# Antibody Fv variants against a Synechococcales DUF3143 domain-containing protein

Target, the DUF3143 domain-containing protein: MTFSGSLEELSALVQQLGLPCHWEHKGAFELCVFDDGVSNLKLNWWPETGALRLVGDPEQRVDVERRLAELLAG

Starting Fv, with heavy (HC) and light (LC) chains each numbered sequentially: VH: EVQLVESGGGVVQPGGSLRLSCVASGFTFSKYNMNWVRQAPGKGLEWVAFVKGGTGEKYYAESVRGRFTISRDDSKNTVFLQMDSLRPEDTAIYYCAKQFNFKKGGIIISILFHWGQGTLVTVSS VL: QSALTQPASVSGSPGQSITISCTGTSSNIGGSSSISWYRQHPGEAPKAIIFDVNKRLSGISNRFSGSKFGNTASLTISGLQAEDEADYYCAAVVGGTITLFGGGTKVTVL

Predicted complex (target, then binder):
Amino acid sequence: MTFSGSLEELSALVQQLGLPCHWEHKGAFELCVFDDGVSNLKLNWWPETGALRLVGDPEQRVDVERRLAELLAG
Amino acid sequence: EVQLVESGGGVVQPGGSLRLSCVASGFTFSKYNMNWVRQAPGKGLEWVAFVKGGTGEKYYAESVRGRFTISRDDSKNTVFLQMDSLRPEDTAIYYCAKQFNFKKGGIIISILFHWGQGTLVTVSS
Amino acid sequence: QSALTQPASVSGSPGQSITISCTGTSSNIGGSSSISWYRQHPGEAPKAIIFDVNKRLSGISNRFSGSKFGNTASLTISGLQAEDEADYYCAAVVGGTITLFGGGTKVTVL
Repeated sequence: MTFSGSLEELSALVQQLGLPCHWEHKGAFELCVFDDGVSNLKLNWWPETGALRLVGDPEQRVDVERRLAELLAG
Repeated sequence: EVQLVESGGGVVQPGGSLRLSCVASGFTFSKYNMNWVRQAPGKGLEWVAFVKGGTGEKYYAESVRGRFTISRDDSKNTVFLQMDSLRPEDTAIYYCAKQFNFKKGGIIISILFHWGQGTLVTVSS
Repeated sequence: QSALTQPASVSGSPGQSITISCTGTSSNIGGSSSISWYRQHPGEAPKAIIFDVNKRLSGISNRFSGSKFGNTASLTISGLQAEDEADYYCAAVVGGTITLFGGGTKVTVL
């Protein structure tokens, strides 16, 4: 997956997942930590390349990846 | 960081022409829809024109149709507004705005998320 | 004339709540148009604050909330502060292309 916009736009799009999260700057990438109390999902975004990677529990990750891909298709 | 910088504003007589430019940085310009929005002195916002990323499809406000032309040059990250047959009521600050869209439940959600600082166009004798 | 109708001005005292209305038609506000709100401080460019009726952009205080009922969208500012003094515009984006703006509302903090 890729995202070619700004962090503010990505944050607005991720908000549509309905999962509480907070963003942390990690130098070369931005990190969204989902604070849902159940999963260890994290979303990595590299602004320079647009690369977007969701990591964490495979069962929860699959559903969230599908929903995120639908939002990105707009 | 997204930046939009408008230029090309100035003073022109009625019936004259101006060409505005908006240079963009901080995002993949060719993928995003761009807008011109104007604001007459002491007045509200008025949408002027839209150009789609990718296909380059264009839409205009009725007040400017046939007089203004929006265009883009993706190799220069620039959107243009060619303004012909200018009238005193076209006097305004002209803003360039980046549109962010995404789909939710088959509906397009849209935000004019980033705005430039504007360029002033004055049409007077 | 604006496509969407807003009151010209709204005022409140610090700490109070105010509400700005934005009325359109069934073809825009009442339909499937994308509804957003913009704040403009004097001498500055507009800034998006609310999208998709009621979603706040990053960095926007939770004192700002949005809603919609019928053909009317509303922006509520609770706990009014001096920095909220600005012009506020609603917008409806039709089909992802044409943007309709309200006429703007000047908010004054007394």

All structures and binding effects described here are computed, so however plausible they seem, they remain unmeasured predictions.

## HC K104E

HC K104E, in CDR-H3, leaves predicted affinity essentially unchanged. The mutation reverses the charge of a long, flexible side chain, which could matter next to a charged patch of the target. Neither the starting design nor the variant is placed on the target with confidence, however, so there are no dependable contacts to compare. The starting design remains the incumbent.

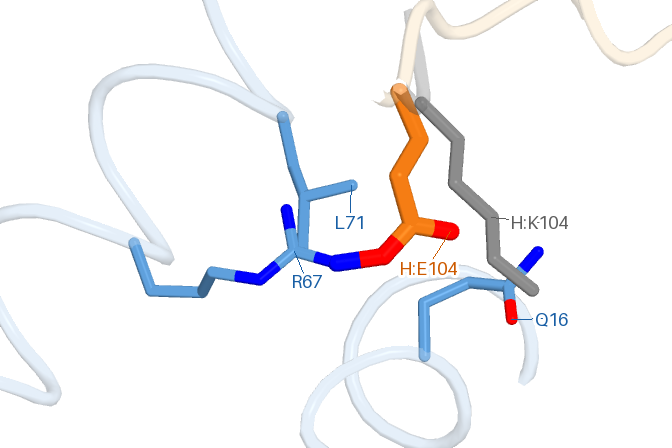
HC K104E with target Q16, R67 and L71; in the close-ups, the old side chain is gray, the new one orange and target residues blue. These views use one predicted model apiece and draw its polar contacts as dashes; the text counts only contacts that most of the models share.

## HC Y32F

The CDR-H1 mutation HC Y32F is predicted to bind about as well as the incumbent. Phenylalanine keeps the aromatic ring of tyrosine and gives up the hydroxyl that can form hydrogen bonds. The binding mode stays uncertain with either residue, and the mutation is not kept.

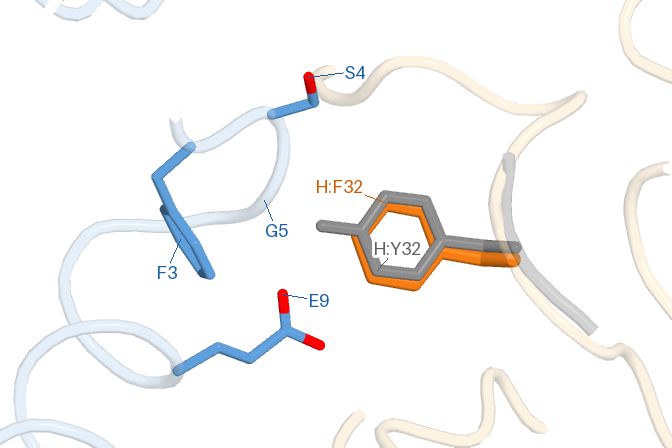
HC Y32F with target F3, S4, G5 and E9.

## HC F113R

Predicted affinity decreases with HC F113R, near the end of CDR-H3. A hydrophobic ring gives way to a flexible, positively charged side chain. The ring may provide packing that arginine cannot replace, but without a reliable pose for either design this is only an inference. HC F113 stays.

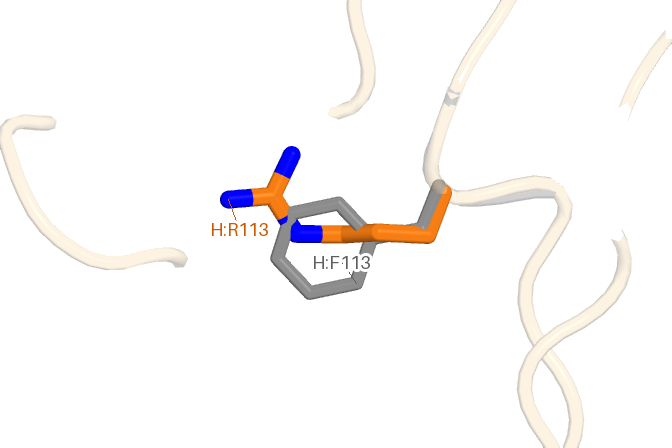
HC F113R, with the incumbent laid onto the variant's pose and no target residue near enough to be drawn.

## HC Y32R

HC Y32R has no appreciable effect on predicted binding. Arginine brings a positive charge and several hydrogen-bond donors to this CDR-H1 position, yet the Fv still has no well-defined position on the target. The starting design continues as the incumbent.

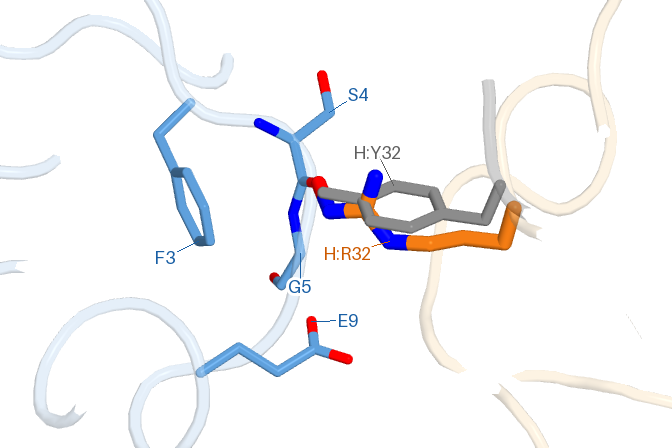
HC Y32R with target F3, S4, G5 and E9.

## HC H114R

HC H114R, at the end of CDR-H3, is predicted to impair binding. It exchanges a compact, mostly neutral ring for a longer side chain with a full positive charge. Both poses are too uncertain to show whether size or charge is responsible, and the histidine is retained.

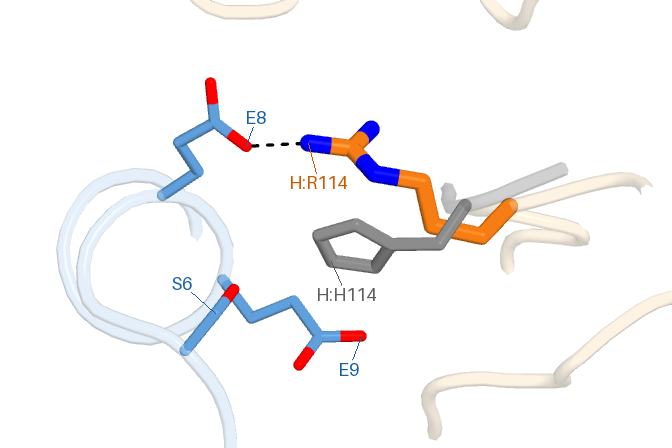
HC H114R with target S6, E8 and E9.

## HC K103N

With HC K103N in CDR-H3, predicted affinity stays about level. Asparagine is shorter than lysine and uncharged, though still polar. The variant is no more convincingly docked than the incumbent, so the result says little about what this position touches. The mutation is dropped.

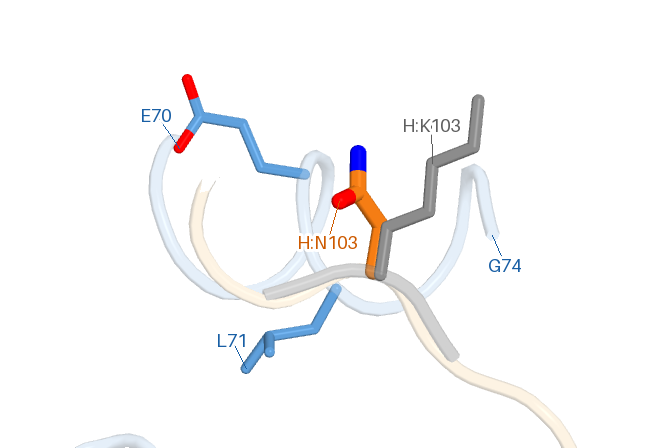
HC K103N with target E70, L71 and G74.

## HC Y32H

The HC Y32H variant is predicted to bind more tightly. Where the tyrosine design has no dependable pose, contacts can now be assigned. HC H32 packs against target S4, in the loop near the target's N-terminus, and forms hydrogen bonds with both its side chain and its backbone.

Neither phenylalanine nor arginine improves the prediction here, so an aromatic ring or hydrogen-bonding ability alone seems insufficient. Histidine probably suits the site because its polar atoms sit in a small, rigid ring at the right reach for the serine. Tyrosine and arginine hold their polar groups farther out, and the phenylalanine ring has none. This variant becomes the incumbent.

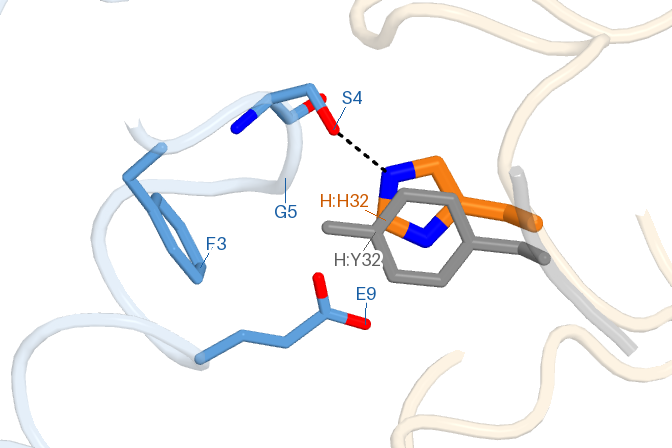
HC Y32H with target F3, S4, G5 and E9.

## HC G26T

HC G26T, in CDR-H1, makes little difference to predicted affinity. The glycine only grazes target G5, and the threonine has no persistent contact with the target. Nearby, HC F27 loses its packing on target G5, HC T28 loses its backbone-to-backbone hydrogen bond with target S4, and HC H32 loses a hydrogen bond to the same serine.

A branched residue restricts the backbone more than glycine does and may shift the loop. The contacts do not explain why these losses carry no clear predicted cost. The incumbent keeps its glycine.

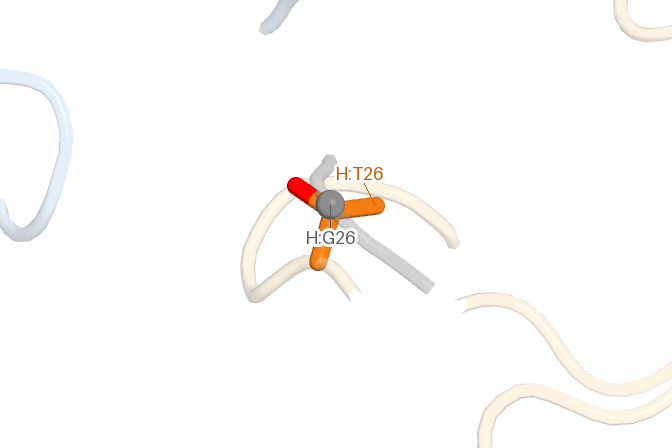
HC G26T, with no target residue close enough to be drawn.

## HC G105D/I108L

Predicted affinity increases with the CDR-H3 pair HC G105D/I108L. Neither position holds a steady contact with the target before or after, so direct interactions do not account for the gain. Aspartate adds a charge and limits the backbone freedom that glycine allows, while leucine moves the side-chain branch away from the backbone. Either could alter the preferred shape of the loop, but this variant cannot separate their effects. Both are carried forward alongside HC Y32H.

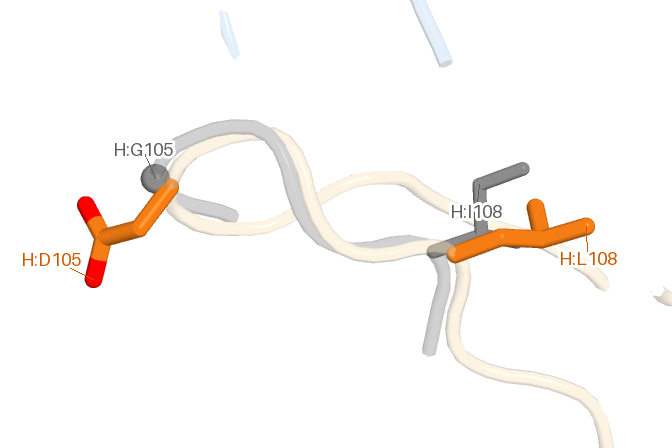
HC G105D/I108L, with no target residue within drawing range.

## HC F102L

HC F102L, in CDR-H3, is predicted to improve binding by a large margin. The phenylalanine packs against target Q16 and L71. Leucine keeps both contacts and also reaches target L13, so it touches two helical stretches that lie far apart in the target's sequence.

The surrounding loop changes too. HC N101 now packs on target G74, HC K103 packs on target E70, and the backbone of HC D105 forms a hydrogen bond to target E70, while HC K104 gives up a hydrogen bond to target Q16. A likely reading is that the smaller aliphatic side chain fits among the target's leucines better than a flat ring, letting more of CDR-H3 settle against the surface. The variant takes over as the incumbent.

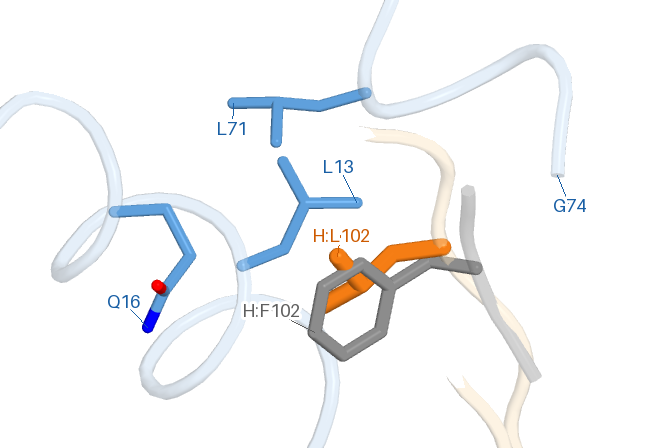
HC F102L with target L13, Q16, L71 and G74.

## HC N33Q

Predicted binding is about the same after HC N33Q in CDR-H1. The mutation lengthens an amide side chain by one methylene. Although the position neighbors HC H32, neither asparagine nor glutamine makes lasting contact with the target, so the extra reach appears to find no partner. The incumbent stands.

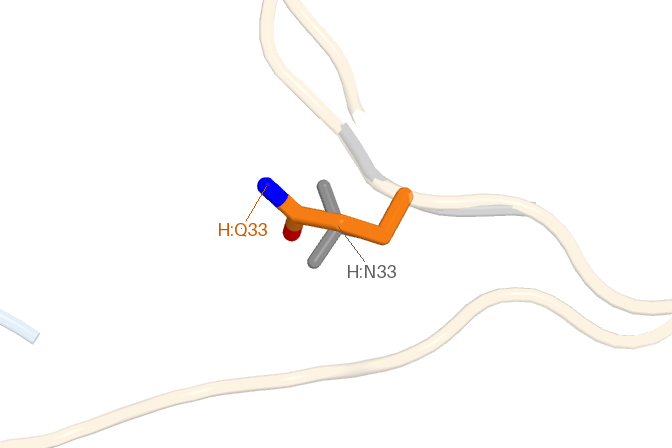
HC N33Q, with no target residue near enough to appear.

## HC K98V

HC K98V, at the base of CDR-H3, causes a large decrease in predicted affinity. In the incumbent, the lysine packs against target E9 and forms a salt bridge with it. With valine, the Fv can no longer be placed confidently on the target.

Valine is too short to span the same distance and has no charge to pair with the glutamate. The salt bridge therefore looks like an anchor for the binding mode, though the lysine may also support the shape of the loop. HC K98 is retained.

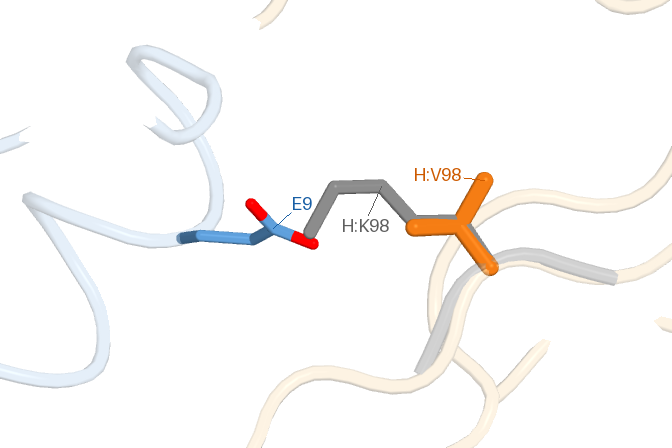
HC K98V with target E9, the variant laid onto the incumbent's pose.

## HC I111F

The CDR-H3 variant HC I111F is predicted to bind much as the incumbent does. Neither the isoleucine nor the larger phenylalanine engages the target consistently. Elsewhere in the loop, HC L102 loses its packing against target L13 and Q16, which may reflect a small rearrangement around the added bulk. The contacts leave it unclear why the prediction holds despite that loss, and the mutation is not adopted.

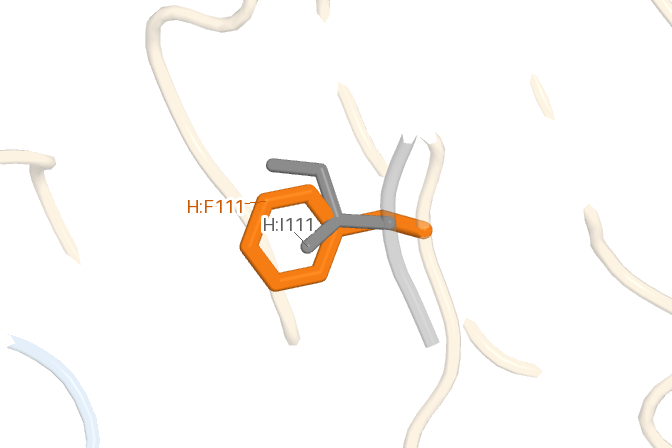
HC I111F, with no target residue close enough to be shown.

## HC K58Q/L108I

HC K58Q/L108I brings no clear shift in predicted affinity. Position 58, in CDR-H2, stays out of regular contact with the target as either lysine or glutamine. Position 108 returns to its starting residue, and the isoleucine packs on target G74 just as the incumbent's leucine does. HC K104 gains a hydrogen bond to target Q16 and loses its packing on target L71, changes that may offset each other. Neither mutation is carried forward.

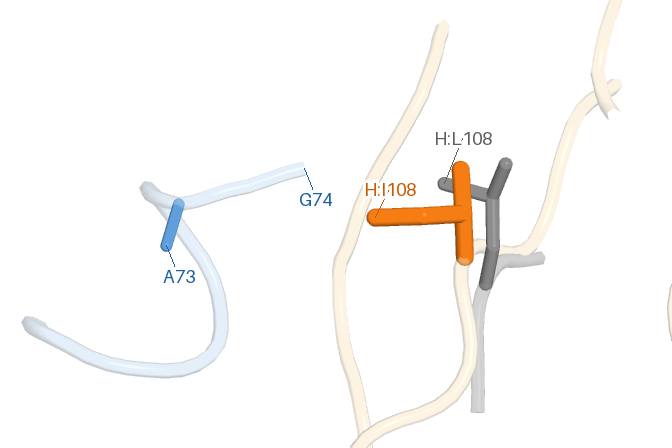
HC L108I from the K58Q/L108I variant, with target A73 and G74.

## HC L108I/I111F

Combining two CDR-H3 mutations as HC L108I/I111F also leaves predicted binding roughly where it is. Isoleucine again preserves the contact with target G74, and the phenylalanine again finds no stable partner on the target. HC L102 loses its packing against target L71.

Both variants containing HC I111F thus disturb the contacts of HC L102, without an evident predicted penalty. The incumbent is unchanged.

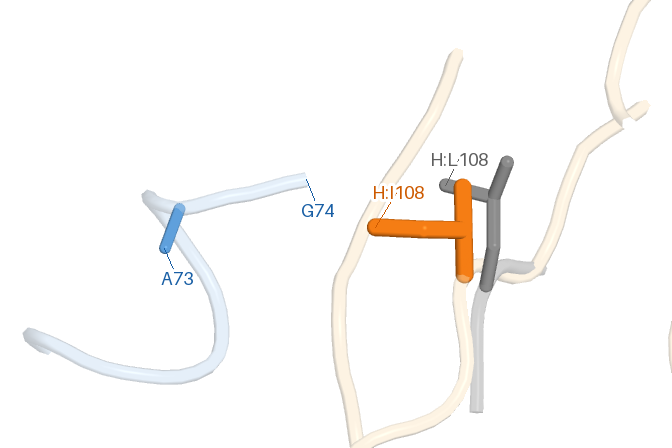
HC L108I from the L108I/I111F variant, with target A73 and G74.

## HC K58Q

On its own, HC K58Q is neutral for predicted affinity. Removing this CDR-H2 charge neither makes nor breaks a steady contact at the position, and the lysine stays.

Since HC K58Q/L108I is neutral as well, leucine and isoleucine appear interchangeable at 108 in this background. That hints at a role for HC G105D in the earlier paired gain, but the aspartate is never tested alone, and that gain precedes HC F102L.

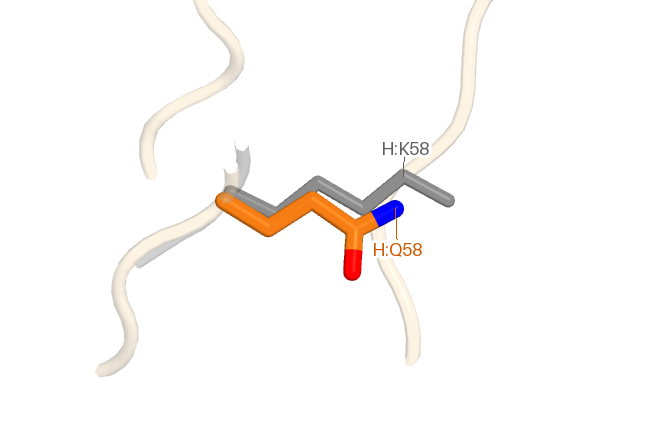
HC K58Q, with no target residue in range to be drawn.

## Final design: HC Y32H/F102L/G105D/I108L

The best design carries these four HC mutations and an unchanged LC. It is predicted to bind far more tightly than the starting Fv, and its modelled interface is moderately confident.

Final sequence: VH: EVQLVESGGGVVQPGGSLRLSCVASGFTFSKHNMNWVRQAPGKGLEWVAFVKGGTGEKYYAESVRGRFTISRDDSKNTVFLQMDSLRPEDTAIYYCAKQFNLKKDGILISILFHWGQGTLVTVSS VL: QSALTQPASVSGSPGQSITISCTGTSSNIGGSSSISWYRQHPGEAPKAIIFDVNKRLSGISNRFSGSKFGNTASLTISGLQAEDEADYYCAAVVGGTITLFGGGTKVTVL

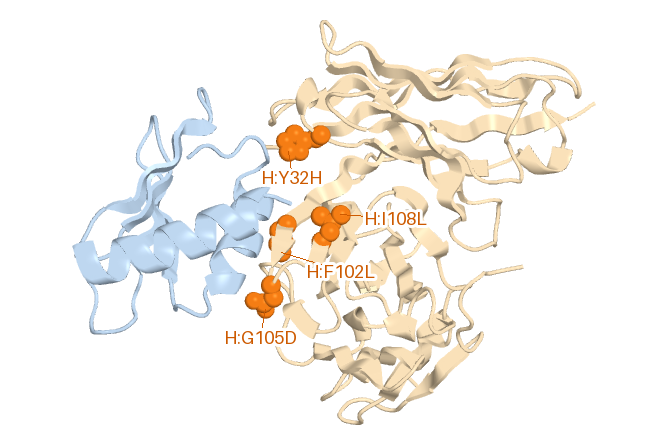
The whole final complex, with the target pale blue, the Fv pale orange and side chains that differ from the start as orange spheres.

## What the predictions favor against this target

At the target's N-terminal loop, the predictions favor a compact polar ring at HC 32. Histidine hydrogen-bonds to target S4, while phenylalanine and arginine offer no predicted advantage over tyrosine. HC T28 adds a backbone hydrogen bond to target S4, HC F27 packs on target G5, and framework residue HC V2 packs on target S6.

Along the adjoining helix, they favor a long, positively charged side chain at HC 98 to pair with target E9. Around it, HC F100 packs on target F3, E9 and L13, and HC F113 and H114 lie against target E8 and E9, with the histidine also hydrogen-bonding to target S6. LC F51 packs on target A12 and Q16, and LC K55 on target Q16, although no variant tests the LC.

At target L13, Q16 and L71, the preference is for a medium-sized aliphatic residue at HC 102, where leucine gives the largest predicted gain. The following residues hold the target's C-terminal end largely through main-chain hydrogen bonds, from HC K103 to target L71 and from HC D105 and G106 to target E70. Either leucine or isoleucine at HC 108 covers target G74. HC D105 sits near the like charge of target E70, so its presence is not evidence that this patch favors an acid.

The predictions argue most strongly against losing the lysine at HC 98 to a short, uncharged residue such as valine. They also disfavor arginine at HC 113 or 114, even though both positions end up beside target glutamates. Those two results come from uncertain poses, but they suggest that opposite charge alone does not make a good fit. The mutations tried at HC 33, 58 and 111, which make no steady target contact, bring no predicted benefit.